# Reading the interface of a minibinder against MraZ

The target is the bacterial transcriptional regulator MraZ.

Target sequence: MFRGHSNRSLDPKGRLMLPPEFREEIFRLVPDGRVMLTNNFDGAISGYPMPEWEAVEASFRAGNTLMPGFRDIERFFIAGATEVTVDKQGRILIPPYLRTYAGLDKEMVLAGVGTKFEIWDQGRFEERLRQTAANFNAHMEAMAASGVSLRF

Starting binder sequence: GLREDLRRAAERYVEAQGRYDADPDSPELFSEVNRAAGALVIALLDLSHALGSRSNVTLADIANLYTRLIQNASDPSMSDEARAFVEKFLS

Predicted starting complex, target first:
Amino acid sequence: MFRGHSNRSLDPKGRLMLPPEFREEIFRLVPDGRVMLTNNFDGAISGYPMPEWEAVEASFRAGNTLMPGFRDIERFFIAGATEVTVDKQGRILIPPYLRTYAGLDKEMVLAGVGTKFEIWDQGRFEERLRQTAANFNAHMEAMAASGVSLRF
Amino acid sequence: GLREDLRRAAERYVEAQGRYDADPDSPELFSEVNRAAGALVIALLDLSHALGSRSNVTLADIANLYTRLIQNASDPSMSDEARAFVEKFLS
Repeated sequence: MFRGHSNRSLDPKGRLMLPPEFREEIFRLVPDGRVMLTNNFDGAISGYPMPEWEAVEASFRAGNTLMPGFRDIERFFIAGATEVTVDKQGRILIPPYLRTYAGLDKEMVLAGVGTKFEIWDQGRFEERLRQTAANFNAHMEAMAASGVSLRF
Repeated sequence: GLREDLRRAAERYVEAQGRYDADPDSPELFSEVNRAAGALVIALLDLSHALGSRSNVTLADIANLYTRLIQNASDPSMSDEARAFVEKFLS
């Protein structure tokens, strides 16, 4: 499980040092350290250990291809994916295409979100956190109305 | 100012936690804890943004606190954690 947030900076070559907990989780799942990076629908980068990526990719192949917009979503997500390997120092190289997509400058936040992690430009992440903090009760009320019950 | 806003948000969070701890079957009081947690985080973000590089807490620190406040909304010890975070930030 990937959990928690950490502030990170890109080095001049576009490499990102992963926190020790994320490195440990990746190598637990993928001894060769292979991770898939792709754009997401929120303007950040998602990182998947390869077994998790394979499951996600399989779910797209099983999806309803007749649903409007599904093929565009699939192309954006799958075609934008790039495999990277965690190097000996615990770093991953973020390809220039993904850095541009995510608006990455120097400062970033890495967020653990269960079976994957996310890489956010710091400014974009701050905006998301404000939105979440401002709207949490509305989201909880909507989930309760739909029959979802969460215990905290 | 922003510092006074942060102190007030922390006080409101501690008060909401206390009311919920006294009546933990109340969905309304649970909602108040979460609303107060959000308001506290916004006040933290406002001061952090205004301080810029002079802030002694990072965005990740604030995000981690928020995660703990939400995940442990029923735990009264979170009042002490929130209070400690705010005192450290204002020191």

Every structure and every effect on binding described here is a computational prediction, not a measurement.

## 1. F30→K + S31→R + L59→V

In the starting binder, F30 has no steady partner, S31 makes a backbone hydrogen bond to target N137, and L59 rests against target V109, Q122, F125 and E126. Does F30→K + S31→R + L59→V improve binding?

Yes, the predicted improvement is large, and this variant becomes the parent sequence. K30 hydrogen-bonds to the backbone of target F152, R31 keeps the bond to N137 and adds packing, and V59 retains leucine's neighbours. Binder N34 and T58 gain hydrogen bonds to target N137 and N7, respectively, and binder L45 now meets target E126. No single substitution can take the credit.

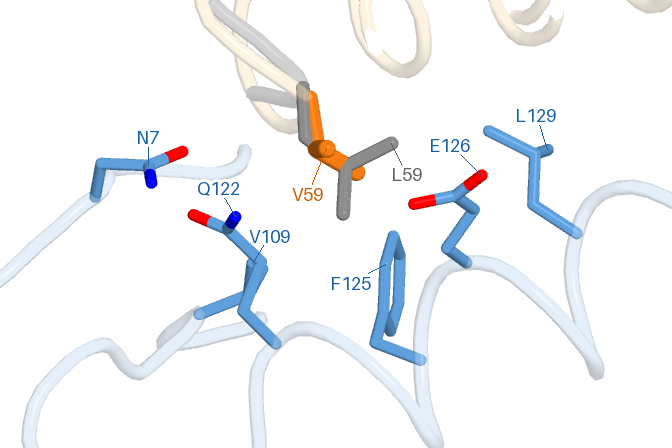
L59→V beside target V109, Q122, F125 and E126, with the old side chain gray, the new one orange and target residues blue. Dashes in these pictures mark polar contacts in a single prediction; the text goes by what most predictions agree on, which may be fewer bonds.

## 2. N34→E + D46→S + Q71→R

Binder N34 touches target F136 and hydrogen-bonds to N137, D46 forms a salt bridge with target R130, and Q71 grazes target F152. Does N34→E + D46→S + Q71→R damage the interface?

Yes, predicted binding suffers badly, and no reliable complex emerges. Losing the salt bridge is a plausible cause, though the other substitutions may contribute.

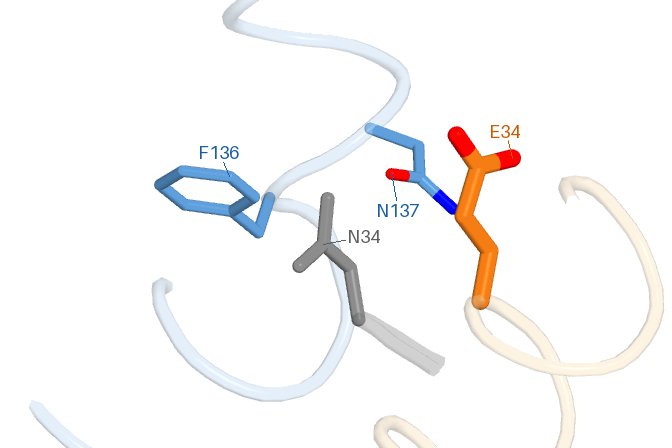
N34→E overlaid on the parent's pose, near target F136 and N137.

## 3. L45→E

L45, on the binder's second helix, lies against target E126, L129 and R130. Should L45→E go into an affinity-maturation round?

No; it is predicted to undermine binding severely, leaving the binder's placement uncertain. Glutamate probably puts a charge where leucine covered a hydrophobic patch, and the target's E126 may repel it.

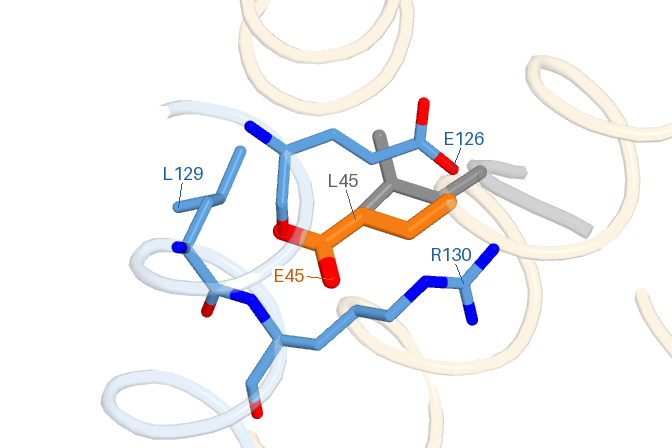
L45→E overlaid on the parent's pose, among target E126, L129 and R130.

## 4. H49→R

One turn along that helix, H49 hydrogen-bonds to target E126. Which direction does binding move with H49→R?

Upward, in the prediction, and R49 joins the parent sequence. Arginine forms a salt bridge with E126. It also approaches the positive R130 of the target, but attraction to the glutamate seems to outweigh that repulsion.

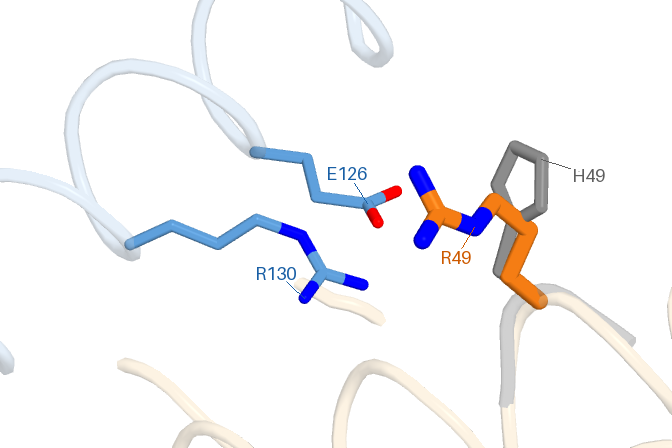
H49→R beside target E126 and R130.

## 5. N34→R

In the new parent sequence, N34 leans on target F136. What is the direction of any change in binding with N34→R?

There is essentially none in the prediction, so N34 stays. Arginine touches both F136 and N137 of the target, suggesting room for a longer side chain but little reward for it.

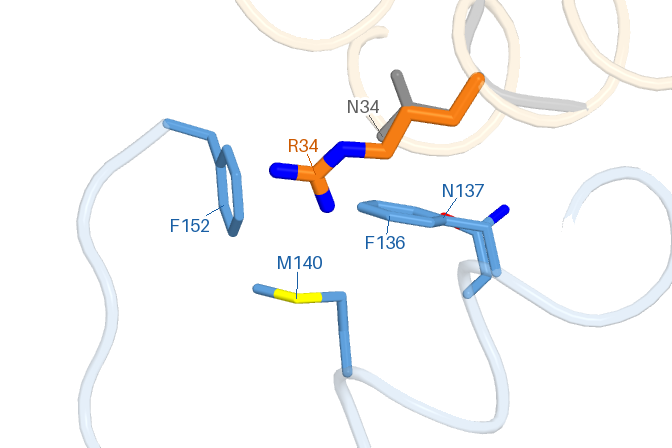
N34→R near target F136, N137, M140 and F152.

## 6. R49→K

Binder R49 pairs with target E126 while sitting close to target R130. Does R49→K represent an improvement?

No; predicted binding is neither better nor worse, and arginine is kept. Lysine only brushes those two residues. A positive charge in the vicinity may therefore matter more than a closely formed salt bridge.

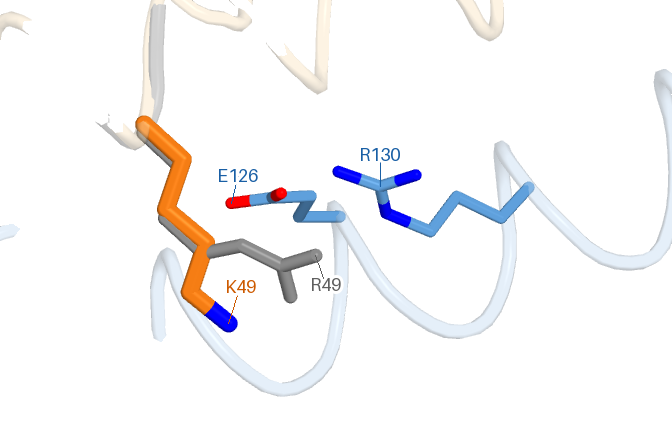
R49→K beside target E126 and R130.

## 7. I42→D

I42, in the binder's second helix, covers target A133 and A134. Can you tell whether I42→D harms the interface?

Yes, binding is expected to suffer greatly, and the binder has no dependable placement. The methyl groups of two alanines offer a carboxylate nothing to pair with, so the cost of stripping away its water probably goes unpaid.

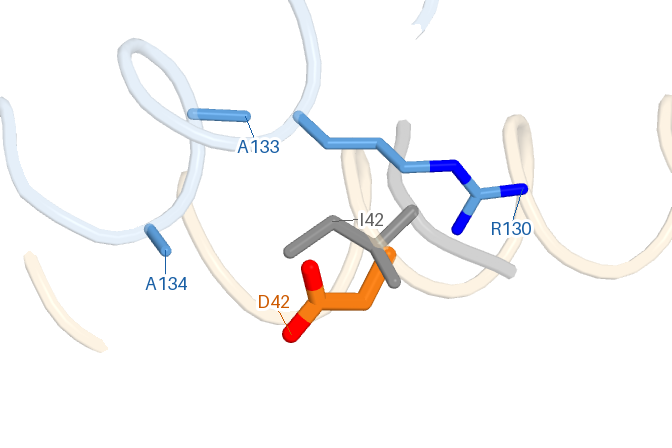
I42→D superimposed on the parent's pose, near target R130, A133 and A134.

## 8. R31→N + V41→E + V59→Y

Binder R31 contacts target N137, V41 meets target L129 and A133, and V59 nestles among target V109, Q122, F125 and E126. Should R31→N + V41→E + V59→Y be carried forward?

No; computed binding falls sharply, with no trustworthy bound structure. A charge against hydrophobic residues at 41 or crowding at 59 could each be responsible, and the change at 31 cannot be ruled out.

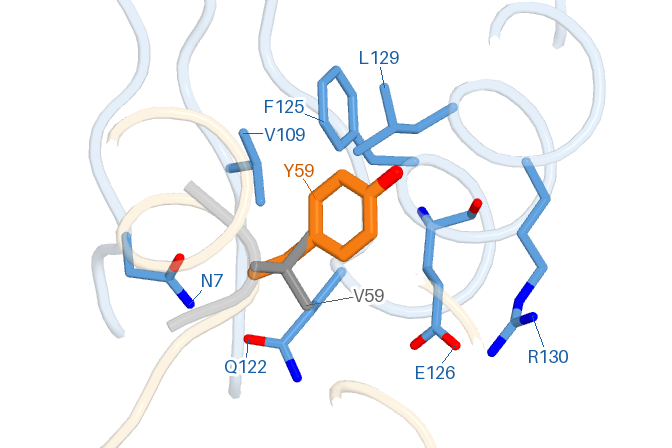
V59→Y superimposed on the parent's pose, among target V109, Q122, F125 and E126.

## 9. V59→K + A63→L + T67→H

Along the binder's third helix, V59 sits by target V109 and F125, A63 meets target H5 and F125, and T67 just reaches H5. Which way does binding move with V59→K + A63→L + T67→H?

Steeply downward, by prediction, and no convincing complex forms. Lysine may bring charge into a partly hydrophobic site, while the larger residues at 63 and 67 may hold the helix off the target.

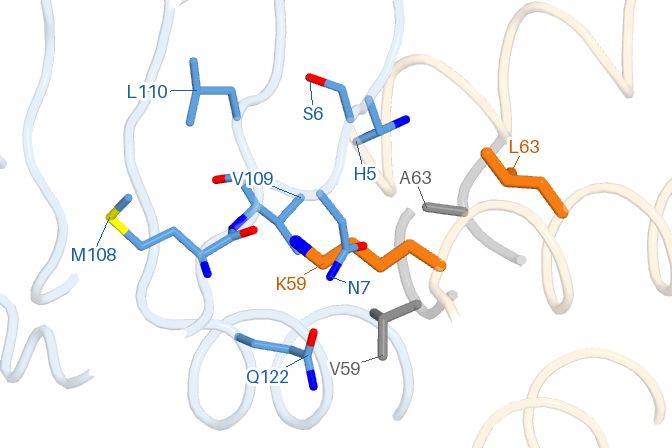
V59→K and A63→L placed on the parent's pose, near target H5, N7, V109 and Q122.

## 10. N34→F

Binder N34 lies against the aromatic F136 of the target. In what direction, if any, does N34→F shift binding?

Modelled binding stays about level, and the parent sequence is unchanged. Phenylalanine contacts target F136 and N137, as arginine did. With such different side chains faring alike, this position looks fairly permissive.

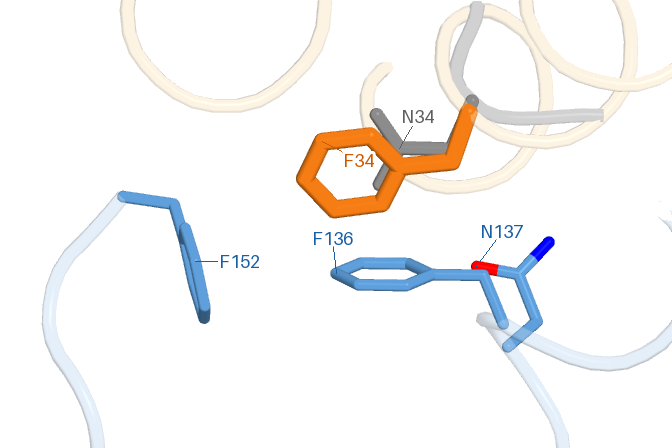
N34→F near target F136, N137 and F152.

## 11. L45→P + N64→L + I70→T

Binder L45 covers target E126, L129 and R130, N64 hydrogen-bonds to target H5, and I70 touches target F136. Is L45→P + N64→L + I70→T an improvement?

No, it is a major predicted regression, without a reliable binding mode. Proline can distort a helix, leucine cannot make side-chain hydrogen bonds, and threonine offers less hydrophobic surface. This variant alone cannot separate those effects.

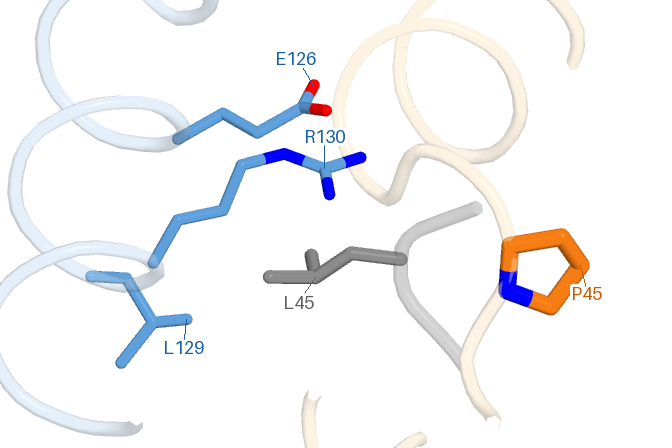
L45→P placed on the parent's pose, beside target E126, L129 and R130.

## 12. L45→P

Besides its packing, binder L45 makes a backbone hydrogen bond to target R130. Does L45→P by itself damage the interface?

Yes, predicted binding suffers heavily, and again the binder cannot be placed with confidence. Proline alone is thus enough for a loss like the previous one, probably because it both removes leucine's packing and interrupts the helix's hydrogen bonding.

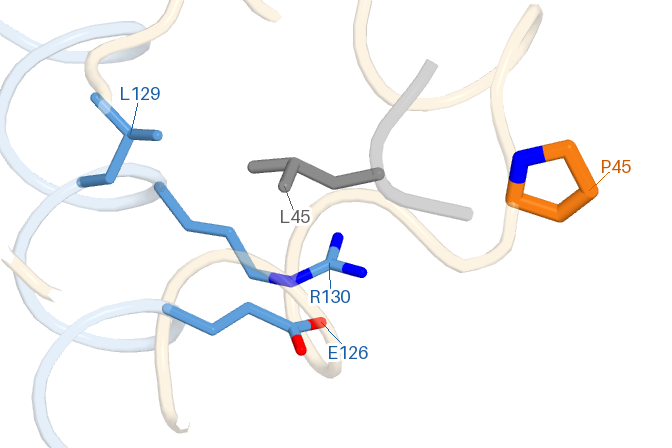
L45→P alone on the parent's pose, with target E126, L129 and R130.

## 13. N64→A

Binder N64 rests on H5, in a target strand, and hydrogen-bonds to both its backbone and its side chain. Does N64→A belong in an affinity-maturation round?

No; it is predicted to weaken binding. Alanine hardly reaches H5, and the bond from binder K30 to target F152 also disappears. The asparagine amide likely helps fasten the third helix to the strand.

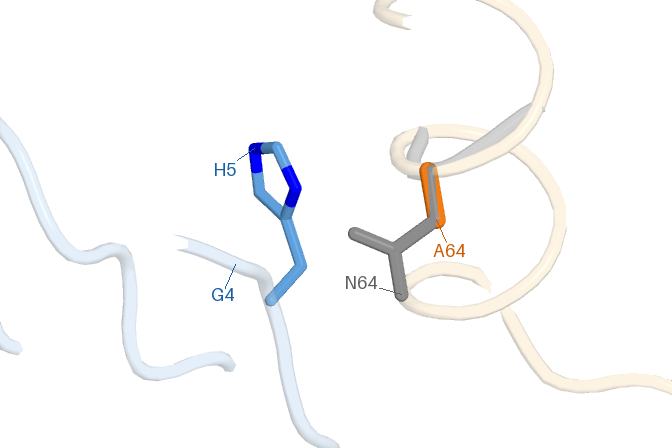
N64→A beside target G4 and H5.

## 14. R7→K + D21→S + Y66→F

R7 and D21, on the binder's first helix, have no lasting target contacts, while binder Y66 lies on target L129, T132 and A133. Where does binding move with R7→K + D21→S + Y66→F?

Nowhere much; the prediction stays flat, and none of these is adopted. F66 touches target A133 and F136, and binder K30 loses its bond to target F152. Neither that bond nor the tyrosine hydroxyl appears essential.

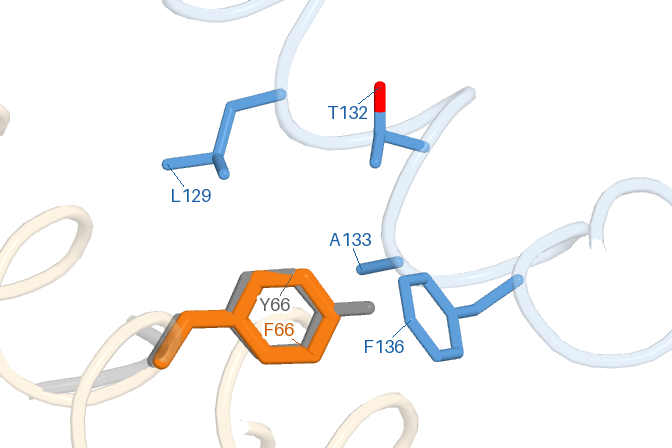
Y66→F among target L129, T132, A133 and F136.

## 15. R31→Q

Binder R31 engages target N137 through packing and a backbone hydrogen bond. What change in binding, if any, follows R31→Q?

No clear change is predicted, so R31 remains. Glutamine preserves both contacts and adds a hydrogen bond to target E141. That bond may bring little because both partners could otherwise bond to water.

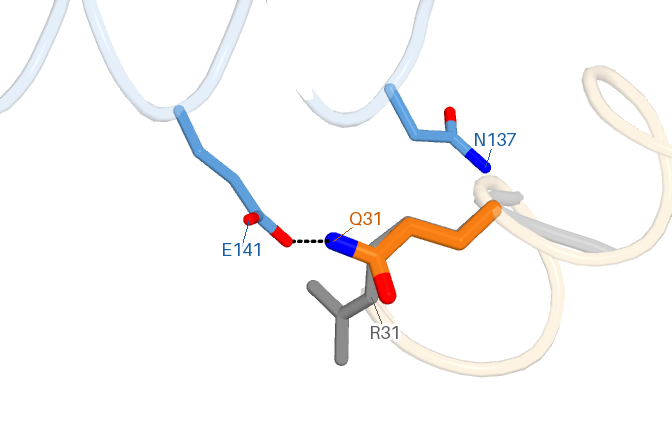
R31→Q near target N137 and E141.

## 16. K30→Y + R49→D + T58→R

Binder K30 bonds to the backbone of target F152, R49 pairs with target E126, and the loop residue T58 touches and hydrogen-bonds to target N7. Does K30→Y + R49→D + T58→R improve binding?

No, computed binding is far worse, and the bound arrangement is uncertain. Aspartate may repel E126 and arginine may be too bulky at 58, but no substitution is tested alone here.

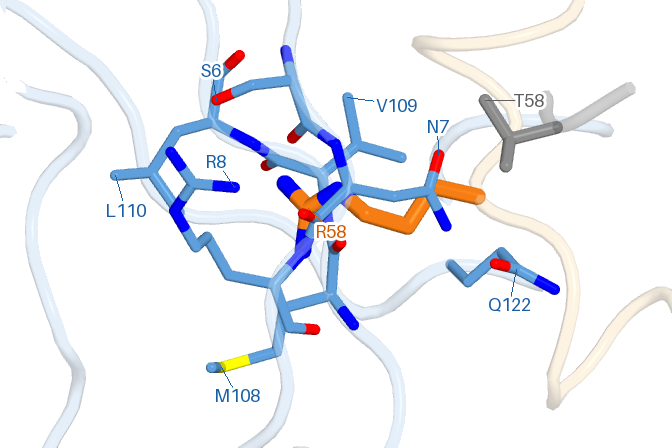
T58→R overlaid on the parent's pose, near target S6, N7, R8 and V109.

## 17. T58→Y + A63→Y + I70→N

Binder T58 bonds to target N7, A63 fits against target H5 and F125, and I70 meets target F136. Would you expect T58→Y + A63→Y + I70→N to hurt the interface?

Yes, modelled binding suffers greatly. Y58 touches N7 without the hydrogen bond, Y63 additionally reaches target L129, and N70 only skims target F136 and F152. Binder V59 and A60 lose their packing against target V109 and N7, respectively, and binder K30 loses its bond. The two rings may wedge the surfaces apart, although weaker packing at 70 could also matter.

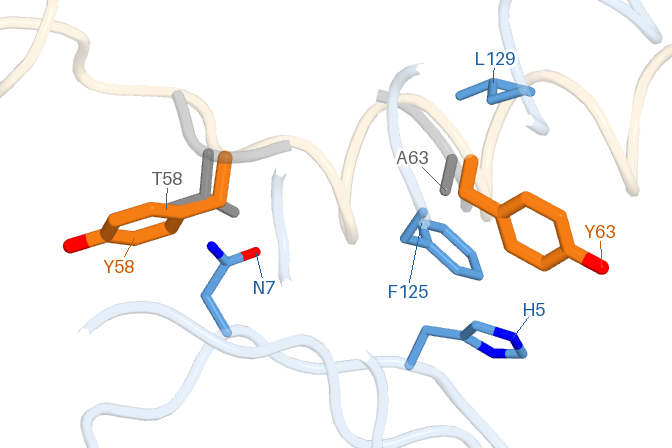
A63→Y and T58→Y near target H5, N7, F125 and L129.

## 18. L45→F

Binder L45 occupies the space beside target E126, L129 and R130. Should L45→F be taken into affinity maturation?

No; it is predicted to undermine binding badly, and no credible complex results. Phenylalanine is hydrophobic but larger and more rigid than leucine. Taken with glutamate and proline, it suggests that this site selects for shape as well as hydrophobicity.

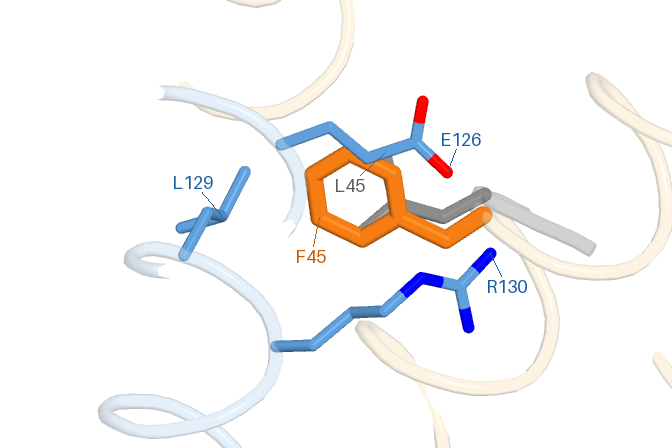
L45→F overlaid on the parent's pose, among target E126, L129 and R130.

## What MraZ wants from a binder

The best design is variant 4, which carries F30→K + S31→R + H49→R + L59→V. Its interface is modelled with confidence, and it is predicted to bind far better than the start.

Final sequence: GLREDLRRAAERYVEAQGRYDADPDSPELKREVNRAAGALVIALLDLSRALGSRSNVTVADIANLYTRLIQNASDPSMSDEARAFVEKFLS

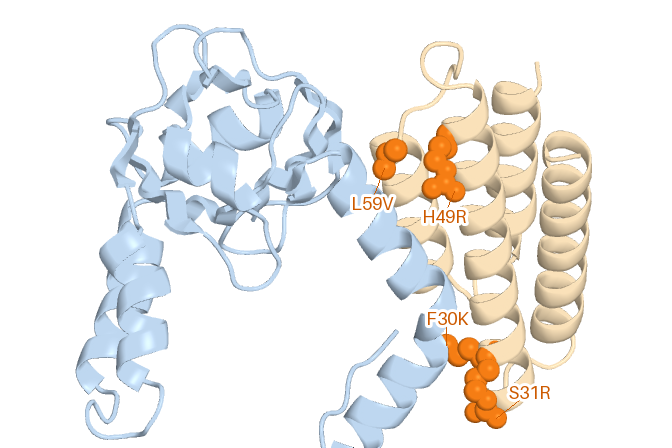
The final complex, with the target pale blue, the binder pale orange and side chains that differ from the start as orange spheres.

The predictions favor a hydrophobic binder face against target L129, A133, A134 and F136. Leucine at 45 and a nonpolar residue at 42 have the most direct support. Binder V41, I70 and an aromatic ring at 66 complete that face, though they are changed only in combinations. Beside it, a positive residue at 49 suits target E126, and binder D46 pairs with target R130.

At the target's strands, the predictions favor hydrogen bonds from binder N64 to target H5 and, less certainly, compact side chains at 58, 59 and 63. Binder positions 31 and 34 are more forgiving: glutamine serves at the first, and arginine or phenylalanine at the second, with no predicted gain from the added contacts.

The predictions argue against a negative charge at 42 or 45, proline or phenylalanine at 45, and trimming N64 to alanine. Combined substitutions also counsel caution about an acid at 41 or 49, removing the acid at 46, and adding bulk at 58, 59 or 63.